# Sequence edits in a minibinder designed against CutA

The target was the divalent-cation tolerance protein CutA.

Target sequence: MQVVLTTCPINEAEKLRESLLKEKLAACALIIPMKESKFLWEGKIDCAEESLLVFKTQKKLAGKLFQRIKDIHPYDIPFIAEVDVKKVNESYERWLNKVLAK

Starting binder sequence: GTKIKVKLEKDKEGNVIVTVSVNGEEKSFIVPKDGKKRKYAVSLFFYFPKKNRYLVVTSKNVRKILEESKSLKEAEEKLLKLVEKKSKEIEQ

All structures were computed, and each reported effect rests on a model's assessment of the interface, not on a measurement.

1. The binder bearing proline in place of Lys37 was predicted to perform like the starting design, which remained the template, the best design so far. The loop lysine had no stable target contact, and proline only grazed target Asp76. Small shifts elsewhere, including a new salt bridge from binder Lys36 to target Asp46, brought no net benefit.

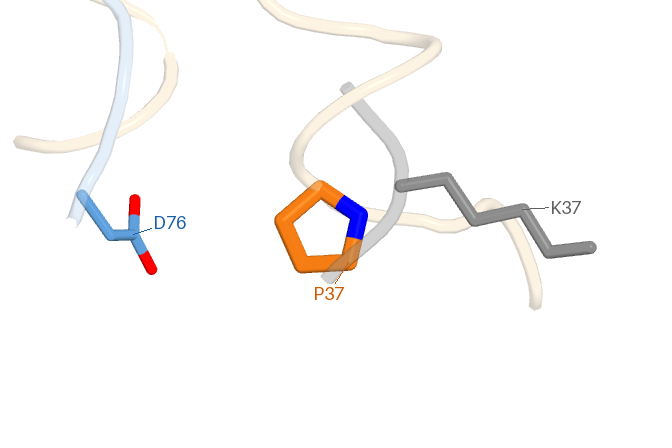
Proline in place of Lys37 beside target Asp76, with the old side chain gray, the new one orange and the target blue. The close-ups each come from a single predicted structure, whose polar contacts are dashed; the description keeps to bonds found in a majority of the models.

2. Tyrosine in place of Ser43 and tryptophan in place of Asn52 were evaluated together, and predicted binding was far weaker than the template's. These strand residues had formed hydrogen bonds, Ser43 with target Glu12, Lys15 and Ile72, and Asn52 with the backbone of target Lys22. The variant could not be placed reliably. Large rings may not fit where small polar groups sat, although neither edit was tested alone.

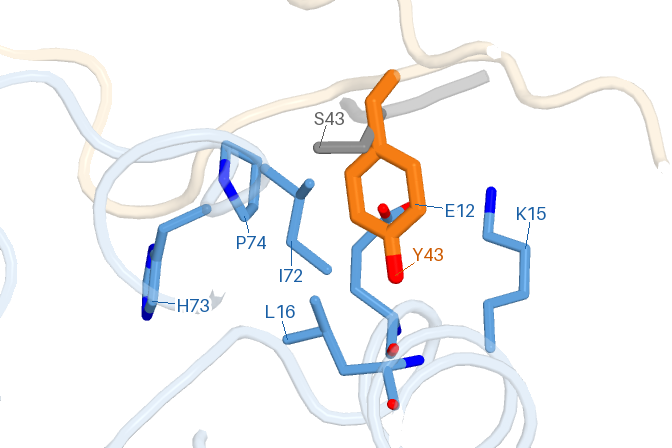
Tyrosine in place of Ser43, overlaid on the template's pose near target Glu12, Lys15 and Ile72.

3. With methionine in place of Arg38 and arginine in place of Thr58, predicted recognition of CutA was far poorer, and the binding pose was uncertain. Loop residue Arg38 had paired with target Glu50 and rested against Ala48 and Tyr75, while strand residue Thr58 lay on target Ile72. Losing the salt bridge, or putting a long charged chain beside a hydrophobic one, could have been responsible.

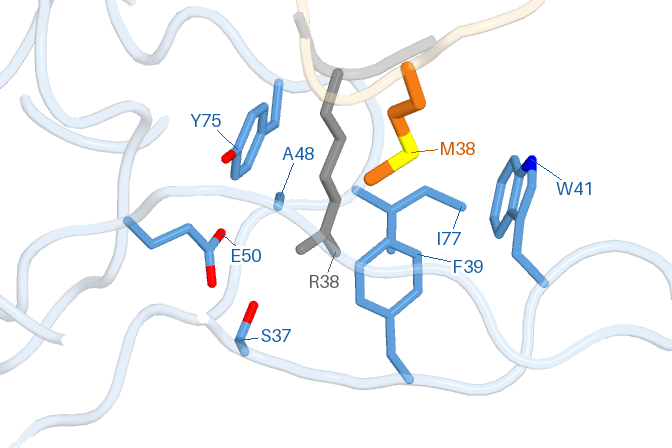
Methionine in place of Arg38, with target residues including Ala48, Glu50 and Tyr75.

4. The binder bearing histidine in place of Phe45 and phenylalanine in place of Tyr54 outperformed the template in the prediction and replaced it. On one strand, His45 kept the packing against target Lys15 and Leu16, gave up Ile72 and added a hydrogen bond to Ser19. On the next, Phe54 retained the tyrosine's contacts with target Ser19, Lys22, Glu23 and Arg68, suggesting that the hydroxyl was dispensable. A polar ring plausibly suits the target serine, but the two edits were not separated.

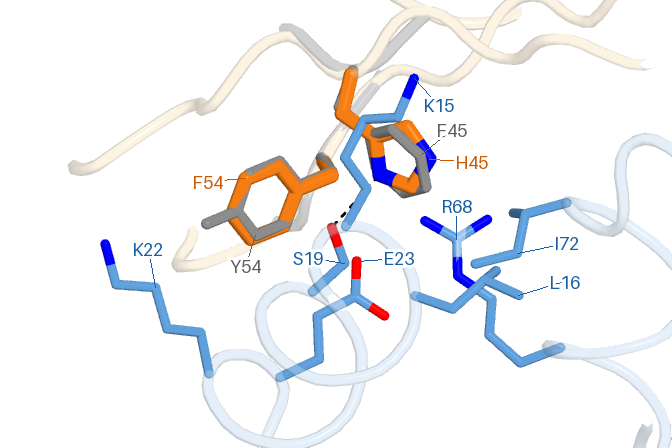
Histidine in place of Phe45 and phenylalanine in place of Tyr54, near target Lys15, Ser19, Lys22 and Glu23.

5. Arginine in place of His45 was evaluated alone, and this binder was predicted to bind far more weakly. No dependable pose emerged. The long, charged side chain probably could not reproduce the compact ring's fit against target Lys15 and Leu16 or its hydrogen bond to Ser19.

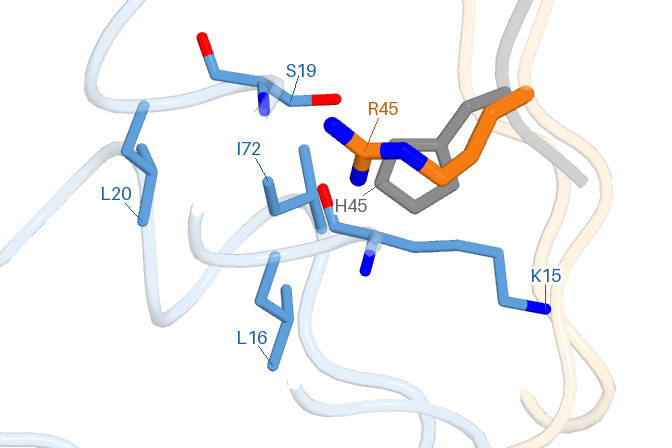
Arginine in place of His45, overlaid on the template's pose near target Lys15, Leu16 and Ser19.

6. In the variant with glycine in place of Ala41, modelled recognition was better, and the edit was carried forward. Alanine had packed against target Pro74 and Tyr75, which glycine only brushed. In the same loop, binder Lys39 took over from Arg38 the contacts with target Phe39, Glu50 and Tyr75. Glycine's wider range of backbone angles may have let the loop settle more favorably.

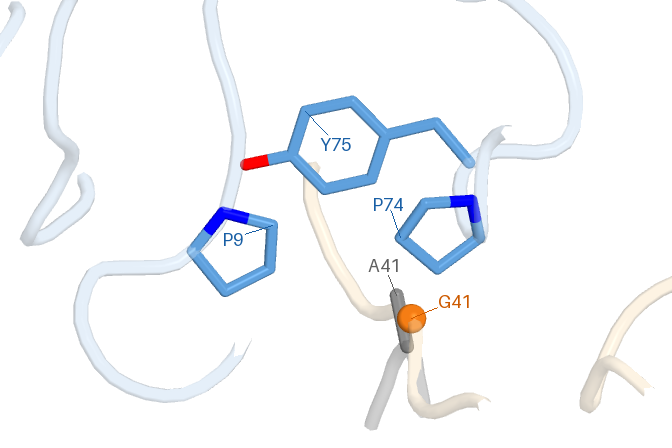
Glycine in place of Ala41, with target Pro9, Pro74 and Tyr75.

7. The binder bearing threonine in place of Ile30, proline in place of Lys37 and alanine in place of Val42 was predicted to outperform the template, and all three edits were kept. Strand position 30 still made no stable contact, and loop position 42 still skimmed target Glu12 and Pro74. Whereas Lys37 had grazed target Trp41, Pro37 packed against Trp41, Asp76 and Ile77 and formed backbone hydrogen bonds with the latter two. Binder Lys36 also gained contacts with target Trp41 and Asp46. Proline's rigid ring may have steadied the loop, but its neutral result in variant 1 suggests that any benefit depended on other edits, perhaps the smaller residues at 41 and 42.

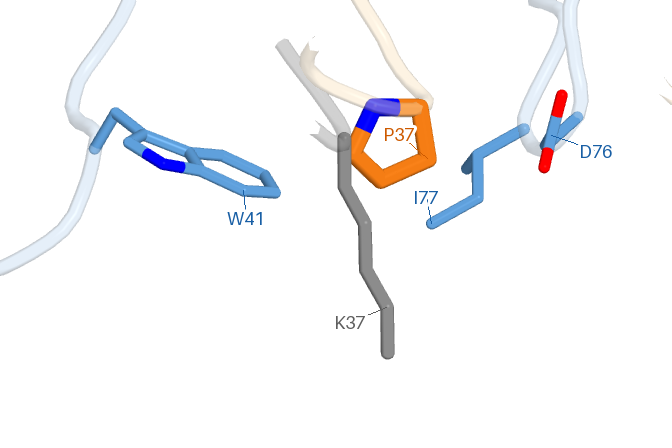
Proline in place of Lys37, with target Trp41, Asp76 and Ile77.

8. Isoleucine in place of Val31 was evaluated, and predicted binding was about as strong as the template's. Neither side chain engaged CutA from this strand position, and the edit was not kept.

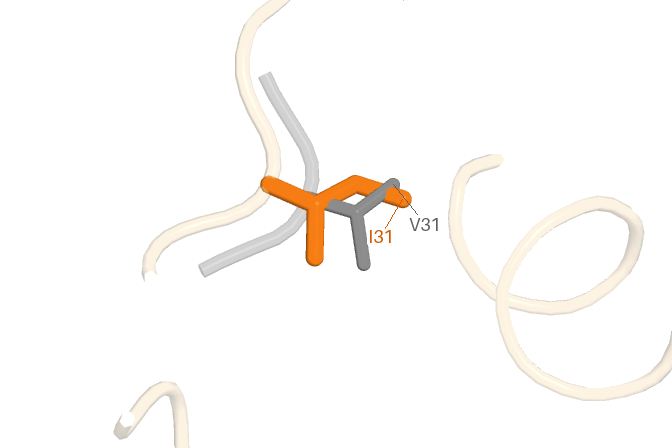
Isoleucine in place of Val31, with no target residue close enough to draw.

9. With proline in place of Arg38 and arginine in place of Lys60, computed recognition was far poorer, and the binder had no reliable placement. Arg38 had lain against target Phe39 and Trp41 and paired with Glu50, while helix residue Lys60 touched target Asp76. Proline removes a charge and restricts the backbone, making it the likelier cause, although the edits were only tested together.

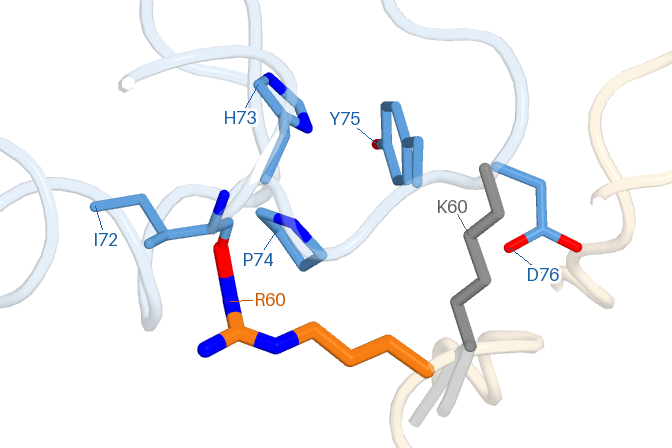
Arginine in place of Lys60, with target residues Ile72 through Asp76.

10. The binder bearing arginine in place of Lys7 and glutamine in place of Asn52 was predicted to match the template, which was retained. Strand position 7 made no lasting target contact. Gln52 lost the hydrogen bond to the backbone of target Lys22 and only brushed Lys22 and Glu23, so that bond appeared to contribute little.

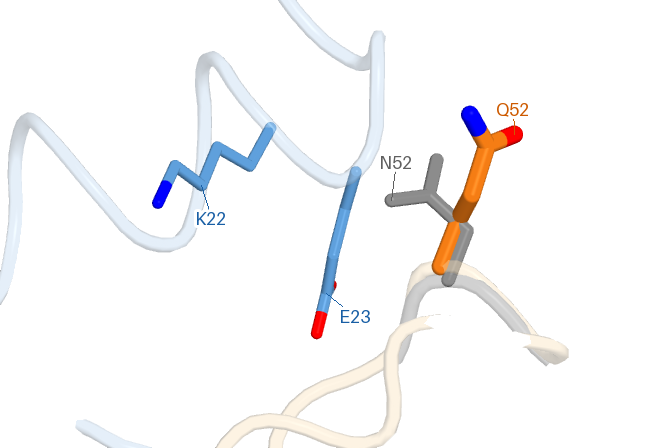
Glutamine in place of Asn52, with target Lys22 and Glu23.

11. Arginine in place of Lys64 was evaluated, and this binder was expected to bind about as strongly as the template. The edit preserved the charge at a helix position where neither residue engaged CutA, and it was not adopted.

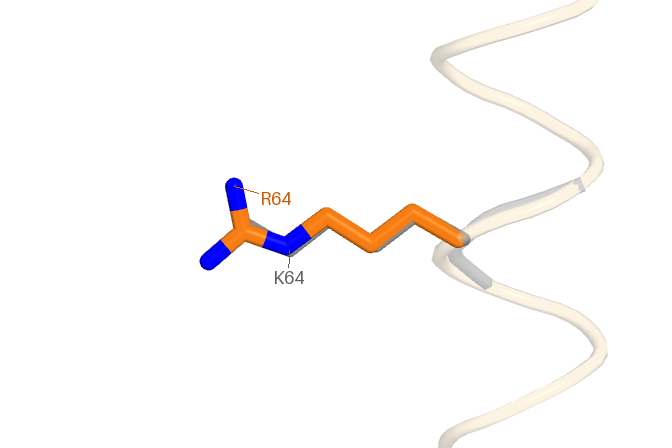
Arginine in place of Lys64, with no target residue near enough to show.

12. In the variant with glycine in place of Lys36 and aspartate in place of Tyr40, predicted recognition was poorer. Gly36 lost the lysine's packing against target Trp41 and its salt bridge to Asp46, and binder Lys39 lost contact with target Ala48. Position 40 touched CutA only lightly before and after. The missing lysine offers the simplest explanation, though aspartate may also have disturbed the loop.

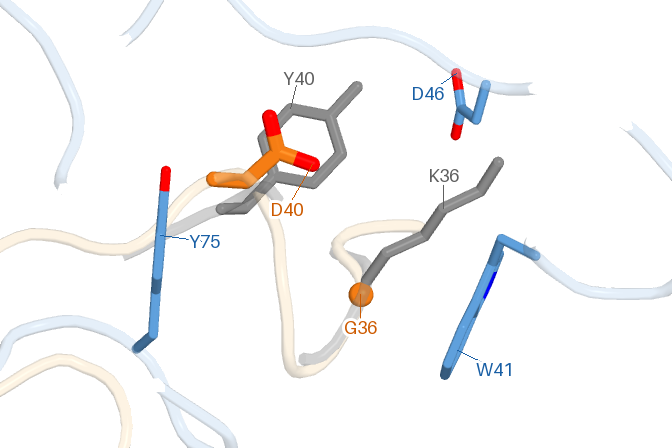
Glycine in place of Lys36 and aspartate in place of Tyr40, with target Trp41, Asp46 and Tyr75.

13. The binder bearing lysine in place of Pro37 and valine in place of Ala42 underperformed the template in the prediction. These reversions removed the packing and backbone hydrogen bonds between position 37 and target Asp76 and Ile77, and binder Lys36 lost its hold on target Trp41 and Asp46. Contacts at position 42 stayed light. Because Thr30 remained, the result suggested that the loop edits underlay the gain in variant 7.

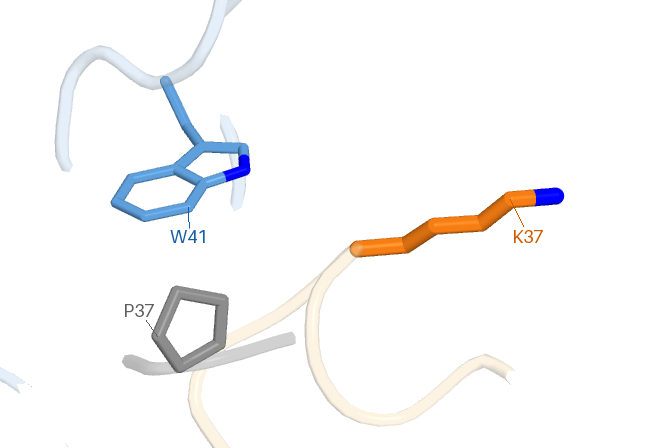
Lysine in place of Pro37 near target Trp41, with the template overlaid on the variant's pose.

14. Isoleucine in place of Val56 was evaluated, and modelled binding was weaker. Both strand residues packed against target Ile72, so the contacts did not explain the loss. The site may have little room for an extra carbon.

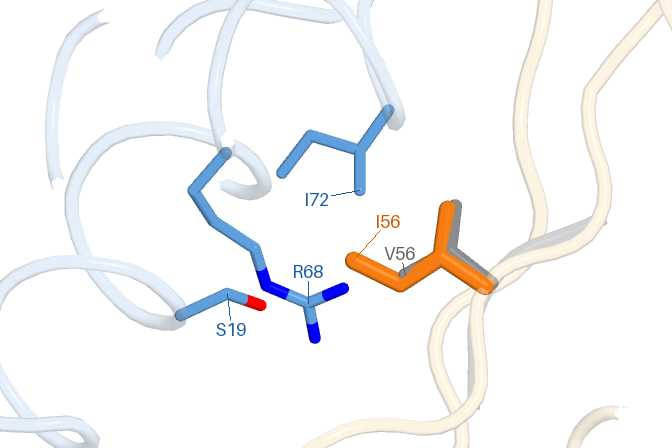
Isoleucine in place of Val56, with target Ser19, Arg68 and Ile72.

15. With alanine in place of Pro37 and glycine in place of Tyr40, predicted recognition was far poorer. Ala37 still lay against target Asp76 and Ile77, but lost the backbone hydrogen bonds to them and the packing against Trp41. Gly40 gave up light contacts with target Pro74 and Tyr75, and binder Lys39 disengaged from target Cys47 and Ala48. Both edits add backbone freedom and may have loosened the loop.

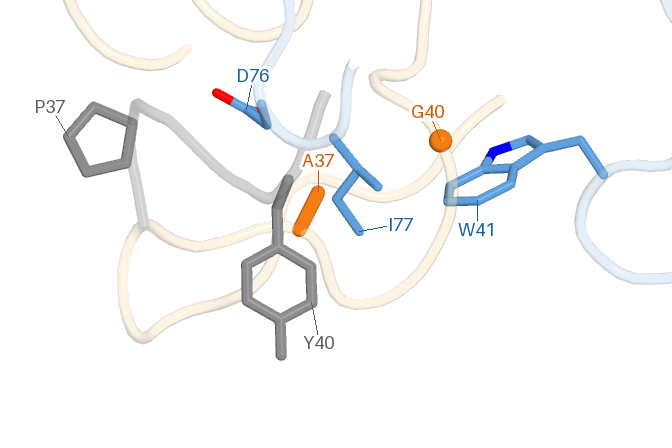
Alanine in place of Pro37 and glycine in place of Tyr40 near target Trp41, Asp76 and Ile77, with the template overlaid on the variant's pose.

16. The binder bearing arginine in place of Lys7, glutamate in place of Lys50 and glutamine in place of Asn52 was predicted to perform like the template and was not carried forward. Gln52 again exchanged the hydrogen bond to target Lys22 for glancing contacts. Positions 7 and 50 did not engage CutA, which probably explains why the charge reversal in the loop at 50 was tolerated.

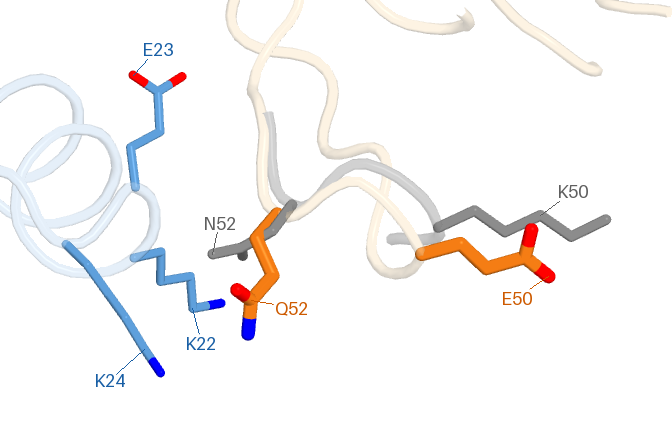
Glutamine in place of Asn52 and glutamate in place of Lys50, with target Lys22, Glu23 and Lys24.

17. Arginine in place of Tyr40 and glycine in place of Ala42 were evaluated together, and predicted binding was weaker. Both loop positions kept their light contacts around target Pro74, offering no direct explanation. Elsewhere, binder Ser59 lost a hydrogen bond to that proline's backbone, while binder Arg53 gained a salt bridge to target Glu23. A change in the loop's preferred shape is one possible cause.

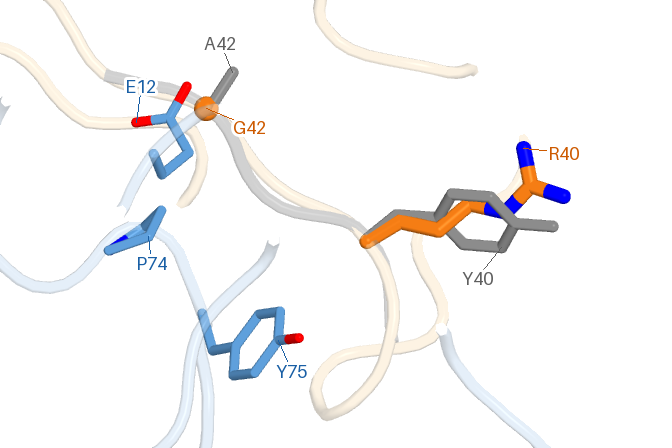
Arginine in place of Tyr40 and glycine in place of Ala42, with target Glu12, Pro74 and Tyr75.

The best design was variant 7, which carried Thr30, Pro37, Gly41, Ala42, His45 and Phe54. It was predicted to perform far better than the starting binder, and its interface was modelled with confidence.

Final binder sequence: GTKIKVKLEKDKEGNVIVTVSVNGEEKSFTVPKDGKPRKYGASLHFYFPKKNRFLVVTSKNVRKILEESKSLKEAEEKLLKLVEKKSKEIEQ

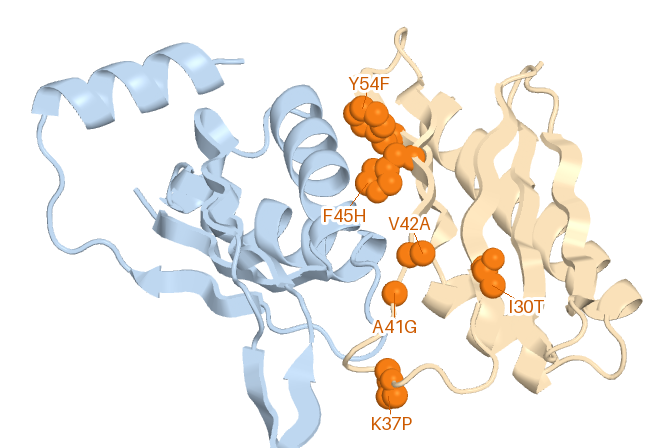
The final complex, with CutA pale blue, the binder pale orange and side chains that differ from the start as orange spheres.

The predictions favor a binder loop that combines positive charge with a defined shape. Lys36, Arg38 and Lys39 supply long basic side chains that lie against target Phe39 and Trp41 and pair with target Asp46 and Glu50. Binder Pro37, accompanied by small residues at 41 and 42, bonds through its backbone to target Asp76 and Ile77. Against the target helices, the favored binder strands carry a small polar residue at 43, a compact hydrogen-bonding ring at 45, an aromatic ring at 54, and valine and threonine at 56 and 58 beside target Ile72. Binder Lys60 and Arg63 add basic side chains at target Asp76.

The predictions argue against arginine at binder position 45 and isoleucine at 56. On the evidence of combined edits, they also disfavor bulk at 43, removal of the basic residues at 36 or 38, and replacement of Pro37 or Tyr40. The edits at 7, 31, 50 and 64, and glutamine at 52, made little predicted difference.